# An antibody against the helical face and loops of CutA

An arginine stands out from a helix on the divalent-cation tolerance protein CutA, in the middle of the site this antibody Fv covers. Glutamates cluster at one end of that helix and a lysine sits at the other, with a second helix and polar loops alongside.

Target sequence: MSARLVVLCASNSEEEARRIARAVVGKQLAACVNIVPGATSIYRWEGAIEEASEWLLLMKTTAAAYPHLEREIRALHSYSVPEIIALPIERGAESYLSWMDAGTVTGDAT

Starting design: VH: QITLKESGPTLVKPTQTLTLTCTVSGFSLTSYYVHWIRQPPGKALEWLGVILTSGNKKYNAAFMSRLTITKDNSKNQVVLTMNNMDPVDTATYYCARVNLSNLSILYWGQGTLVTVSS VL: DIQMTQSPSSLSASVGDRVTITCKASQDIFIMLAWYQQKPGKAPKLLIYDASNRHTGVPDRFSGSGYGTDFTFTISSLQPEDIATYFCQQNLRFPLTFGQGTKLEIK

Co-folded model of the target and the binder:
């Protein structure tokens, strides 16, 4: 049984967020993606404090699909170092978790 | 009503720089990308590039070395600059916007034919 | 880059004929494919999005199907006003890429 993950990814545009979301769901690399507008990202870069308005993607997936998911996000993301982190789902509604498992690829996809 | 309109010179000499302006109406450049696409006479459409809402750009690698796309959000303008024009760059140039729900290109400018010749 | 290969490059058919155009992607694009109609001197018009969905106002005789790499566009009964060039386009990733087009003529 593959661990279930929520993958967090930020995009600087709605069009990019939708491109990523549609691609990863369509390729069954994630069962679902929530796109949340209105994130403010504040970070240090090259000696300055930078601020950006972003769209946060919450991707529901499995550990088996994750390597392929990350590769697809990198291929579509405008940044060379995109924000991609995974959190384990410790608990969830059984029917939803089963739906997630059915909606994502297993670990043997090429 | 969503509209895009290309404007600029229709005749350019080889080695000169082409500058085209896309003027948009009915949407904000802070919310939507504008794509540049060209079509040589009788040939396939070629995607040139896009300016993202952030101002970052994505260019087709084939044109990247001589292509610049910029925008002015307050003037509703997106500007295409292409250096070192050659007769093979003769084409109709379009600016375009997608429908966000499915990312198909729904809104096209009327296009402007740019001829590159001596 | 994802290459879009369209077939045939041209065809000639009679009014009332069923016309079929194919499009093959060099990589799996799921359903991220659109079909456009372009008449001489005009900008392209969107006909089909997501491989099979007609855009609003597009007549029922236009349809699309396909999944993955192989896609088909069909005009069920050709009309005189359907003289145009038709092409596919993938929108999975940049650069956006187009089929070379199929020029459709009436016999």
């Amino acid at each position: 049984m593959s661990a279930r993950l929520v993958v967090l990814c930020a995009s600087n545009s709605e069009e990019e967020a939708r491109r990523i979301a549609r691609a990863v769901v369509g390729k069954q690399l994630a069962a679902c993606v929530n796109i949340v507008p209105g994130a403010t990202s504040i970070y240090r870069w090259e000696g300055a404090i930078e601020e950006a308005s972003e769209w946060l993607l919450l991707m529901k997936t499995t550990a088996a699909a994750y390597p392929h998911l990350e590769r697809e996000i990198r291929a579509l993301h405008s940044y060379s170092v995109p924000e991609i982190i995974a959190l384990p789902i410790e608990r969830g509604a059984e029917s939803y978790l089963s739906w997630m498992d059915a909606g994502t690829v297993t670990g043997d996809a090429t | 009503q969503i509209t895009l309109k290309e404007s600029g010179p229709t005749l350019v000499k080889p080695t000169q720089t082409l500058t085209l302006t896309c003027t948009v109406s009915g949407f904000s450049l802070t919310s939507y990308y504008v794509h540049w696409i060209r079509q040589p006479p009788g040939k396939a459409l070629e995607w040139l590039g896009v300016i993202l809402t952030s101002g970052n750009k994505k260019y087709n690698a084939a044109f990247m070395s001589r292509l610049t796309i910029t925008k002015d959000n307050s003037k509703n303008q997106v500007v295409l600059t292409m250096n070192n024009m050659d007769p093979v760059d003769t084409a109709t140039y379009y600016c375009a916007r997608v429908n966000l729900s499915n990312l198909s290109i729904l809104y096209w400018g009327q296009g402007t034919l740019v001829t590159v010749s001596s | 880059d994802i290459q879009m290969t369209q077939s045939p490059s041209s065809l000639s058919a009679s009014v009332g004929d069923r016309v079929t155009i194919t499009c093959k992607a060099s990589q799996d694009i799921f359903i991220m494919l659109a079909w456009y109609q372009q008449k001489p001197g005009k900008a392209p018009k969107l006909l089909i999005y997501d491989a099979s969905n007609r855009h609003t106002g597009v007549p029922d005789r236009f349809s699309g199907s396909g999944y993955g790499t192989d896609f088909t566009f069909t005009i069920s009964s050709l009309q005189p006003e359907d003289i145009a060039t038709y092409f596919c386009q993938q929108n999975l990733r940049f650069p956006l890429t187009f089929g070379q087009g199929t020029k459709l003529e009436i016999k």

All structures and outcomes here are computed predictions, and none has been tested at the bench. Antibody residues carry H: or L: for the heavy or light chain and are numbered sequentially along each chain, not by an antibody scheme. Target residues have no prefix.

## The light chain and the basic end of the helix

Round 1 makes the change L:M32D in CDR-L1, where the methionine rests against Arg22. The predicted verdict is that it destabilizes binding. No reliable pose emerges, so contacts cannot explain the result. An acid near arginine looks attractive, but L:Asp50 already pairs with Arg22, and a second carboxylate may not repay the lost packing.

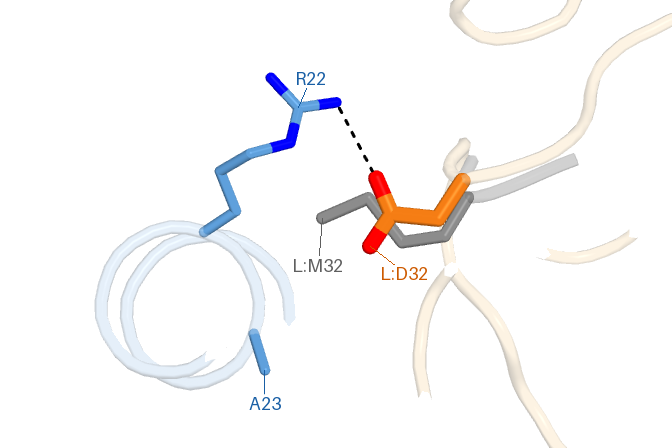
L:M32D is shown near Arg22 and Ala23, with the old side chain gray, the new one orange and target residues blue. These views use one predicted model apiece and draw its polar contacts as dashes; the text follows the consensus of the predictions, so the two can differ.

Round 2 tries L:F30L, replacing a ring that lies over Gly26. The change appears detrimental to predicted binding, and the starting design remains the current lead. Again the pose is uncertain. Glycine leaves the helix backbone exposed, and a flat ring plausibly covers it better than a branched side chain.

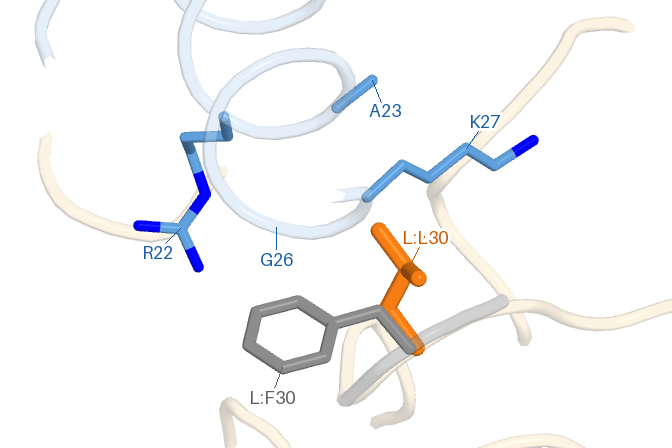
L:F30L is shown with Arg22, Ala23, Gly26 and Lys27.

Round 3 makes L:R93Q in CDR-L3, where the arginine forms a salt bridge with Glu72 but also sits close to Lys27. Against the current lead, this variant is predicted to be the stronger binder, and it is carried forward. The glutamine hydrogen-bonds to Lys27, and across the interface H:Tyr33 gains hydrogen bonds to Glu15 and Glu16. Relieving the repulsion between positive charges seems worth more than the salt bridge.

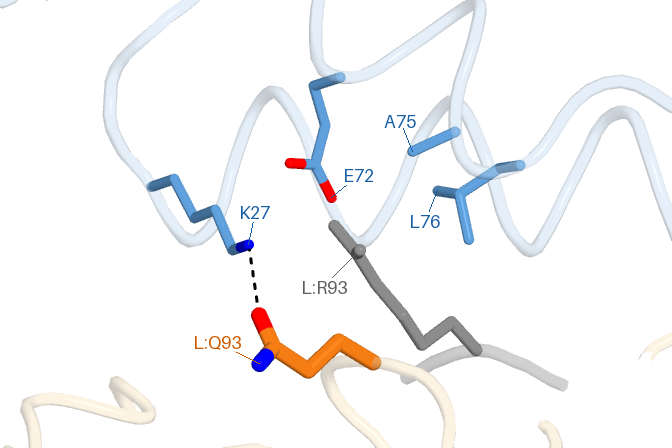
L:R93Q is shown among Lys27, Glu72, Ala75 and Leu76.

## Both chains along the helix

Round 4 combines H:S54T, H:L100W and L:F30V. The serine grazes Asn12 and Ser78, the leucine lies against Glu14 and Glu15, and the phenylalanine covers Gly26. Together the substitutions sharply reduce predicted affinity. H:Thr54 bonds to the Ser78 backbone and meets Tyr79, H:Trp100 contacts Glu14 and Arg18, and L:Val30 still reaches Gly26. These contacts look reasonable, and no single change can be blamed.

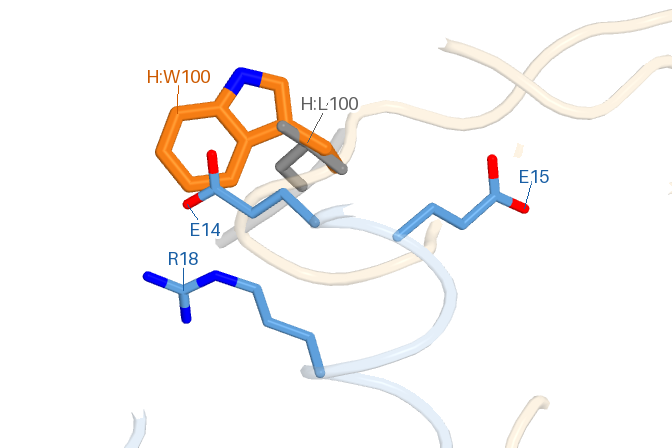
H:L100W is shown beside Glu14, Glu15 and Arg18.

Round 5 brings H:Y32L, L:M32Y and L:L96S, at residues that respectively brush Glu15, lean on Arg22 and brush Arg19. Modelled together, they appear to impair binding severely. H:Leu32 stays marginal, L:Tyr32 adds a hydrogen bond to the Arg22 backbone, and L:Ser96 has no lasting contact. Both L:Leu92 and L:Gln93 let go of Lys27, so CDR-L3 may be disturbed, though the cause is not isolated.

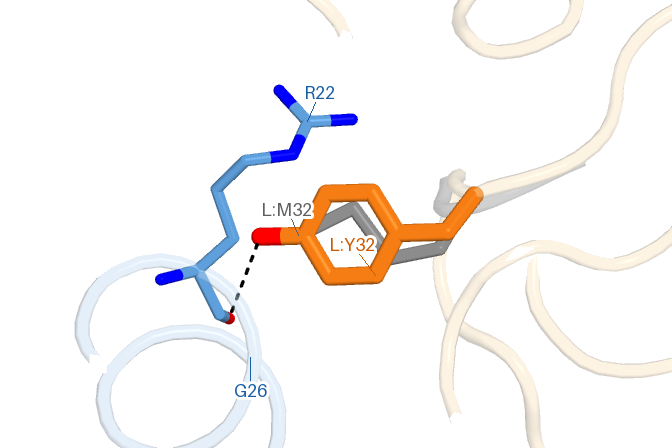
L:M32Y is shown next to Arg22 and Gly26.

Round 6 makes L:F94E, where the ring touches Arg19 and Leu76. Here predicted binding stays about where it was, and the current lead is unchanged. The pose shifts, and the glutamate forms a salt bridge with Arg19 while coming close to Glu15. Attraction and repulsion may roughly cancel.

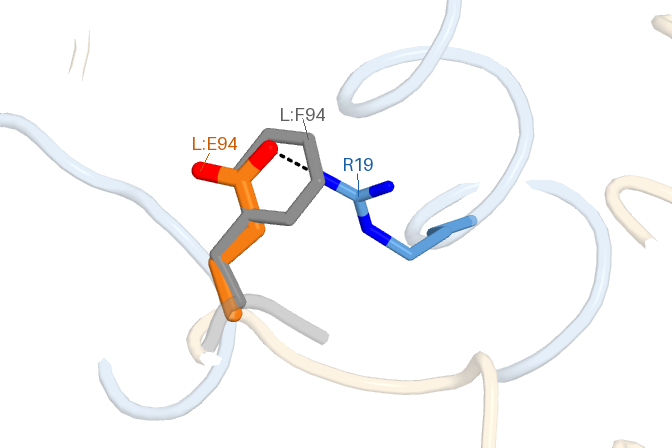
L:F94E is shown at Arg19, with the old binder laid onto the new pose.

## Around Glu15 and the neighbouring arginines

Round 7 combines H:Y33D, H:S54N and H:L100V. The tyrosine packs and hydrogen-bonds at Glu15 and Glu16, the serine skims Asn12 and Ser78, and the leucine contacts Glu14 and Glu15. The set is predicted to stabilize binding, and all three changes enter the current lead.

H:Asp33 hydrogen-bonds to Ser13, despite lying near the like charge of Glu15. H:Asn54 settles against Asn12 and bonds to Tyr79, while H:Val100 keeps the leucine's partners. H:Thr53 also gains a bond to the Asn12 backbone. A better polar fit to the target's loops is a plausible reason, but this round alone cannot divide the credit.

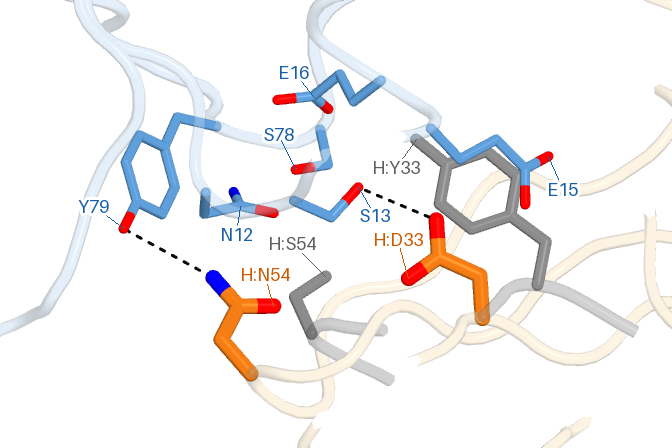
H:Y33D and H:S54N are shown with Asn12, Ser13, Glu15, Glu16, Ser78 and Tyr79.

Round 8 restores the CDR-H3 leucine with H:V100L, where valine rests on Glu14 and Glu15. This appears inconsequential for predicted binding, and valine stays. Leucine touches the same residues, although the bond from H:Asn54 to Tyr79 disappears. The previous gain therefore probably comes from H:Y33D, H:S54N or both.

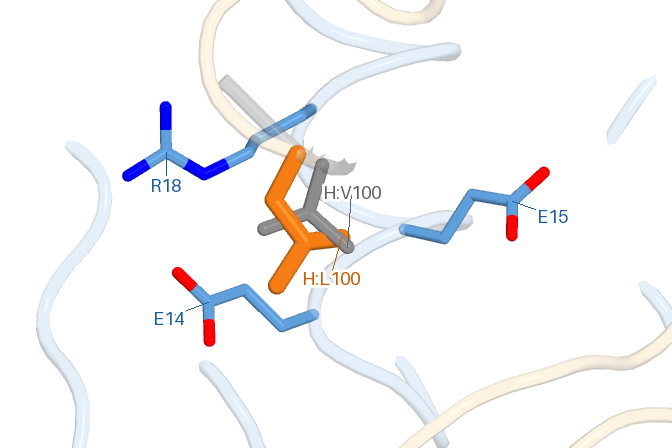
H:V100L is shown against Glu14, Glu15 and Arg18.

Round 9 tries L:F94H, again replacing the ring that meets Arg19 and Leu76. The variant is expected to bind about as well as the current lead, which keeps its phenylalanine. Histidine retains only the Arg19 contact. Since glutamate also packs there, contact with Arg19 may matter more at this position than the exact chemistry.

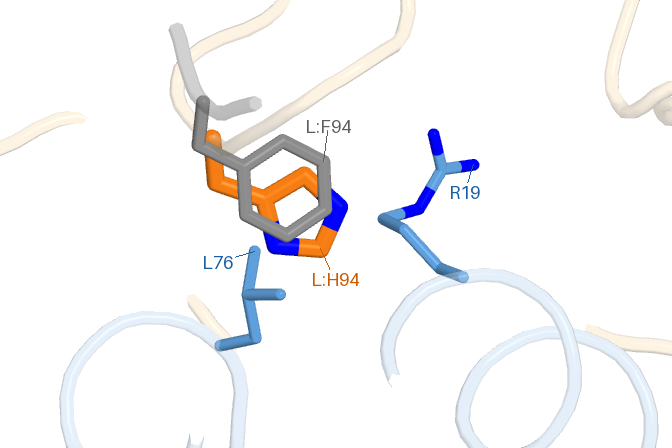
L:F94H is shown with Arg19 and Leu76.

Round 10 makes H:N102E in CDR-H3, where the asparagine only just reaches Arg22. The substitution reduces predicted affinity. The glutamate finds no steady partner, so the contacts explain little. As in round 1, placing an acid near Arg22 is not enough to help.

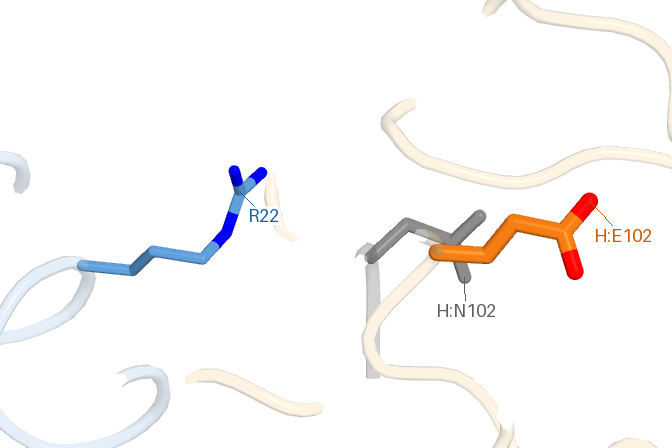
H:N102E is shown near Arg22.

## The Asn12 and Ser78 loops and the light-chain rim

Round 11 makes H:L52Q in CDR-H2, where the leucine lies against Glu16 and Ser78. As modelled, it appears to enhance binding, and it joins the current lead. The glutamine hydrogen-bonds to both Asn12 and Ser78, and H:Asn56 now touches Asn12 and bonds to Ser78, although H:Lys58 loses its bonds to the target backbone. An amide can both donate and accept hydrogen bonds, which probably suits it to bridging these loops.

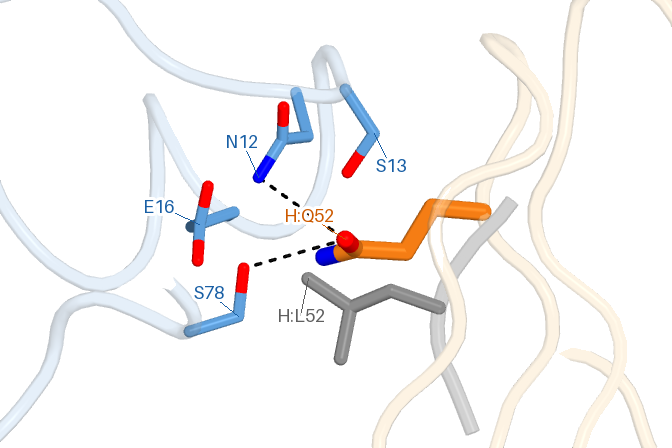
H:L52Q is shown among Asn12, Ser13, Glu16 and Ser78.

Round 12 combines H:D33A, L:F30I and L:M32L. The aspartate bonds to Ser13 beside Glu15, the phenylalanine covers Gly26 and Lys27, and the methionine now lies on Arg19 and Ala23. With these changes, predicted binding gets much worse. H:Ala33 loses the Ser13 bond, L:Ile30 keeps only Gly26, and L:Leu32 contacts Arg22. The bridge made by H:Gln52 also goes. Both ends of the interface are altered, so the damage could lie at either.

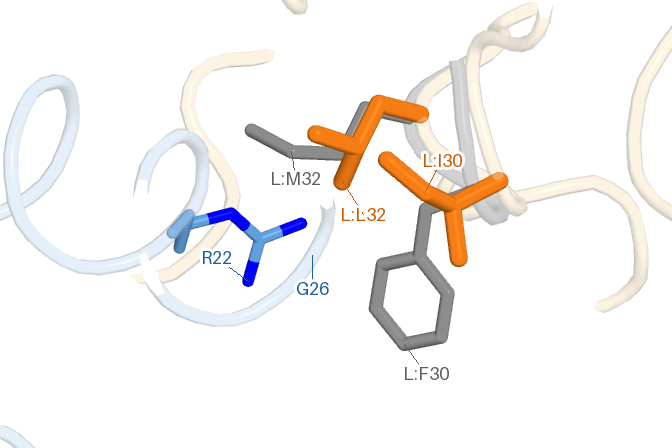
L:F30I and L:M32L are shown near Arg22 and Gly26, with the old binder laid onto the new pose.

Round 13 brings H:N56Q, L:F30G and L:F94Y. The asparagine touches Asn12 and Tyr79 and bonds to Ser78, L:Phe30 covers Gly26 and Lys27, and L:Phe94 rests on Arg19. The computed verdict is that the set destabilizes binding. H:Gln56 keeps the packing without the Ser78 bond, L:Gly30 has no stable contact, and L:Tyr94 adds bonds to Glu15 and Arg19. The losses may outweigh the additions, but the effects cannot be separated.

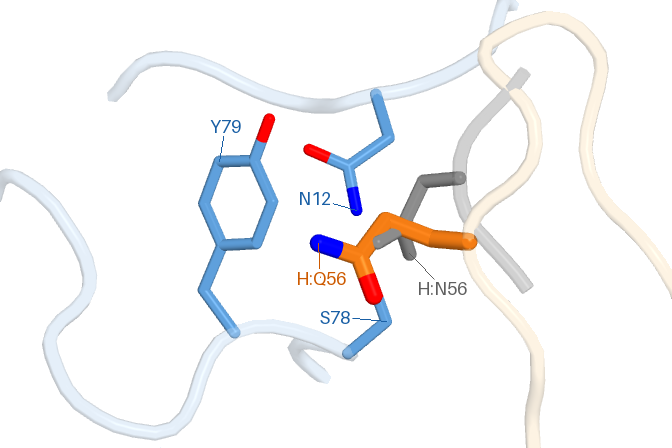
H:N56Q is shown with Asn12, Ser78 and Tyr79.

Round 14 tries L:Q93W, at a glutamine that now leans on Leu76. The change appears detrimental to predicted binding. The indole spreads over Lys27, Glu72 and Leu76, yet H:Asn56 loses Asn12 and Ser78. Extra bulk at this rim may ease the heavy chain away from its polar partners.

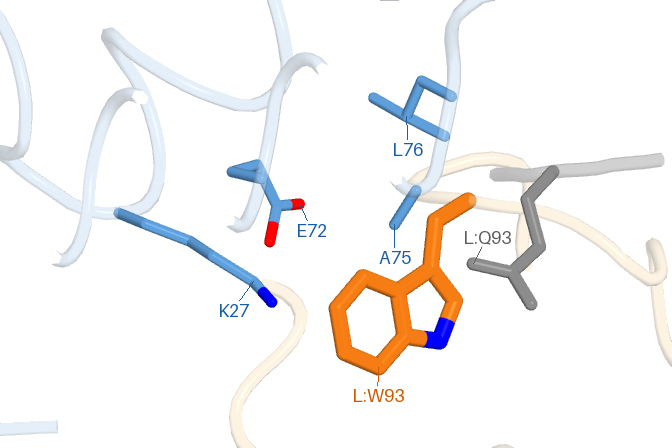
L:Q93W is shown among Lys27, Glu72, Ala75 and Leu76.

## The amides of CDR-H2

Round 15 makes H:N54D. The asparagine hydrogen-bonds to the Asn12 side chain and to the target backbone at Asn12 and Ser53. Compared with the current lead, the variant is predicted to be a far weaker binder. Aspartate keeps the side-chain bond but loses those to the backbone, and H:Asn56 loses its contacts too. The shape hardly differs, so the likely cause is chemical: aspartate lacks the amide's donor group and brings negative charge toward an acidic region.

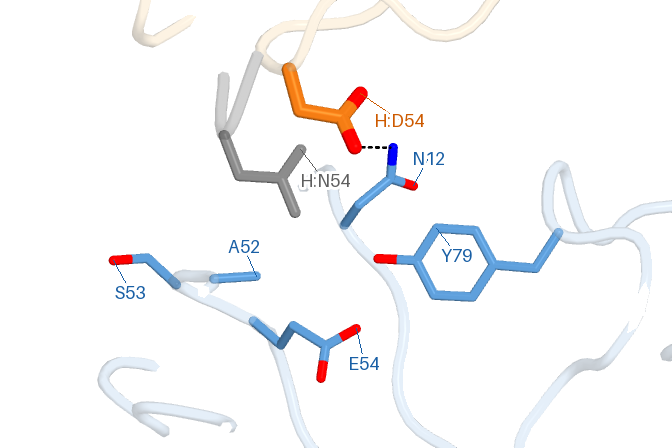
H:N54D is shown with the target's Asn12, Ala52, Ser53, Glu54 and Tyr79.

Round 16 makes H:Q52F, replacing the glutamine that bridges Asn12 and Ser78. The substitution lowers computed affinity. The ring touches both residues but cannot hydrogen-bond to them, and H:Asn56 loses its bond to Ser78. As with the original leucine, filling the space seems insufficient.

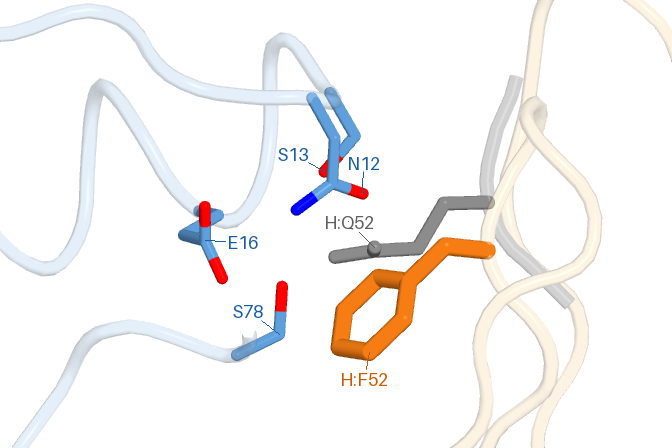
H:Q52F is shown beside Asn12, Ser13, Glu16 and Ser78.

Round 17 tries H:Q52Y at the same bridging glutamine. In the model it appears to impair binding. Tyrosine lies against Glu16 and Ser78 and bonds to the Leu76 backbone, leaving Asn12 behind. A hydroxyl at the tip of a rigid ring apparently cannot reproduce the amide's geometry.

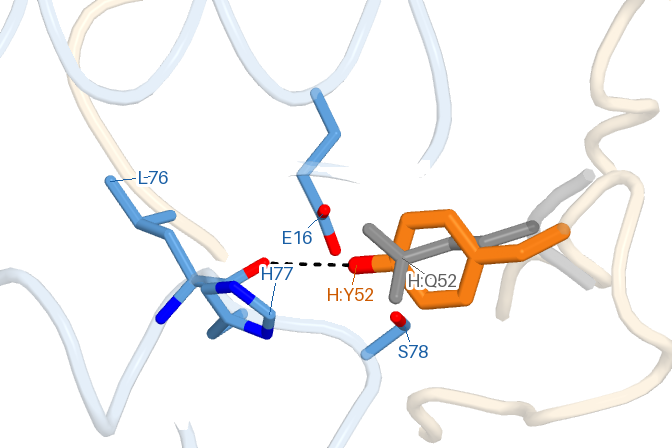
H:Q52Y is shown with Glu16, Leu76, His77 and Ser78, the old binder laid onto the new pose.

## CDR-L3 between the helices

Round 18 makes L:L92Q, where the leucine sits against Leu76. Here predicted binding gets worse. The glutamine contacts Ala23 and Lys27 instead, while L:Asp28 and L:Phe30 lose their hold on Lys27. Giving up a hydrophobic pairing of leucines is a likely cost.

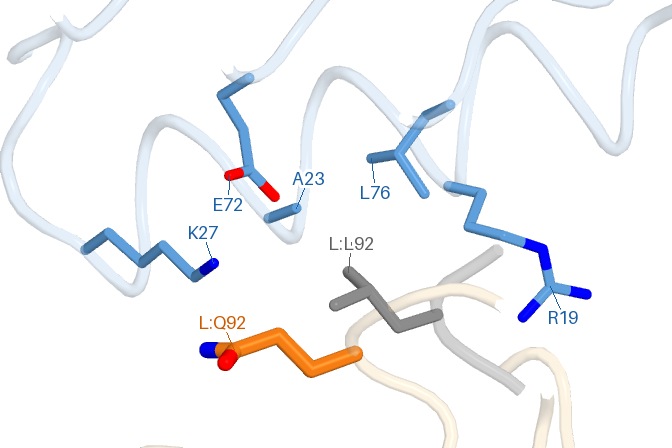
L:L92Q is shown among Arg19, Ala23, Lys27, Glu72 and Leu76.

## The whole interface

The best design is the one from round 11, carrying H:Y33D, H:L52Q, H:S54N, H:L100V and L:R93Q. It is predicted to be a far better binder than the start, with moderate confidence in the modelled interface.

Final design: VH: QITLKESGPTLVKPTQTLTLTCTVSGFSLTSYDVHWIRQPPGKALEWLGVIQTNGNKKYNAAFMSRLTITKDNSKNQVVLTMNNMDPVDTATYYCARVNVSNLSILYWGQGTLVTVSS VL: DIQMTQSPSSLSASVGDRVTITCKASQDIFIMLAWYQQKPGKAPKLLIYDASNRHTGVPDRFSGSGYGTDFTFTISSLQPEDIATYFCQQNLQFPLTFGQGTKLEIK

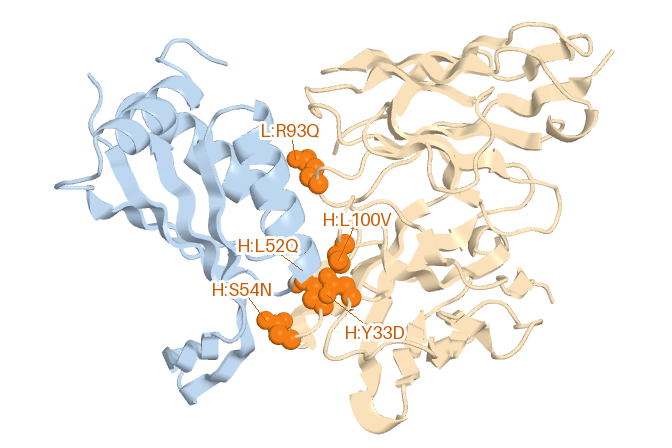
The final complex is shown with the target pale blue, the binder pale orange and side chains that differ from the start as orange spheres.

At the Asn12 and Ser78 loops, the predictions favor neutral amides in CDR-H2. H:Gln52 and H:Asn54 have the clearest support, while H:Asn56 and the Ser13 partner H:Asp33 belong to the same network but are never changed alone. Along the helix, H:His35 bonds to Glu15, valine or leucine serves equally at H:100, H:Leu103 lies across the arginines, and L:Asp50 pairs with Arg22.

On the light-chain side, the predictions favor keeping the ring of L:Phe30 over Gly26, the flexible, nonpolar L:Met32 on the helix and L:Leu92 against Leu76, with an uncharged glutamine at L:93. Position L:94 tolerates phenylalanine, histidine or glutamate against Arg19. They argue against acids at H:54, H:102 and L:32, leucine or aromatic rings at H:52, and arginine or tryptophan at L:93. Overall, they favor well-placed hydrogen bonds at the loops and nonpolar packing along the helices over added bulk or extra acids near the arginines.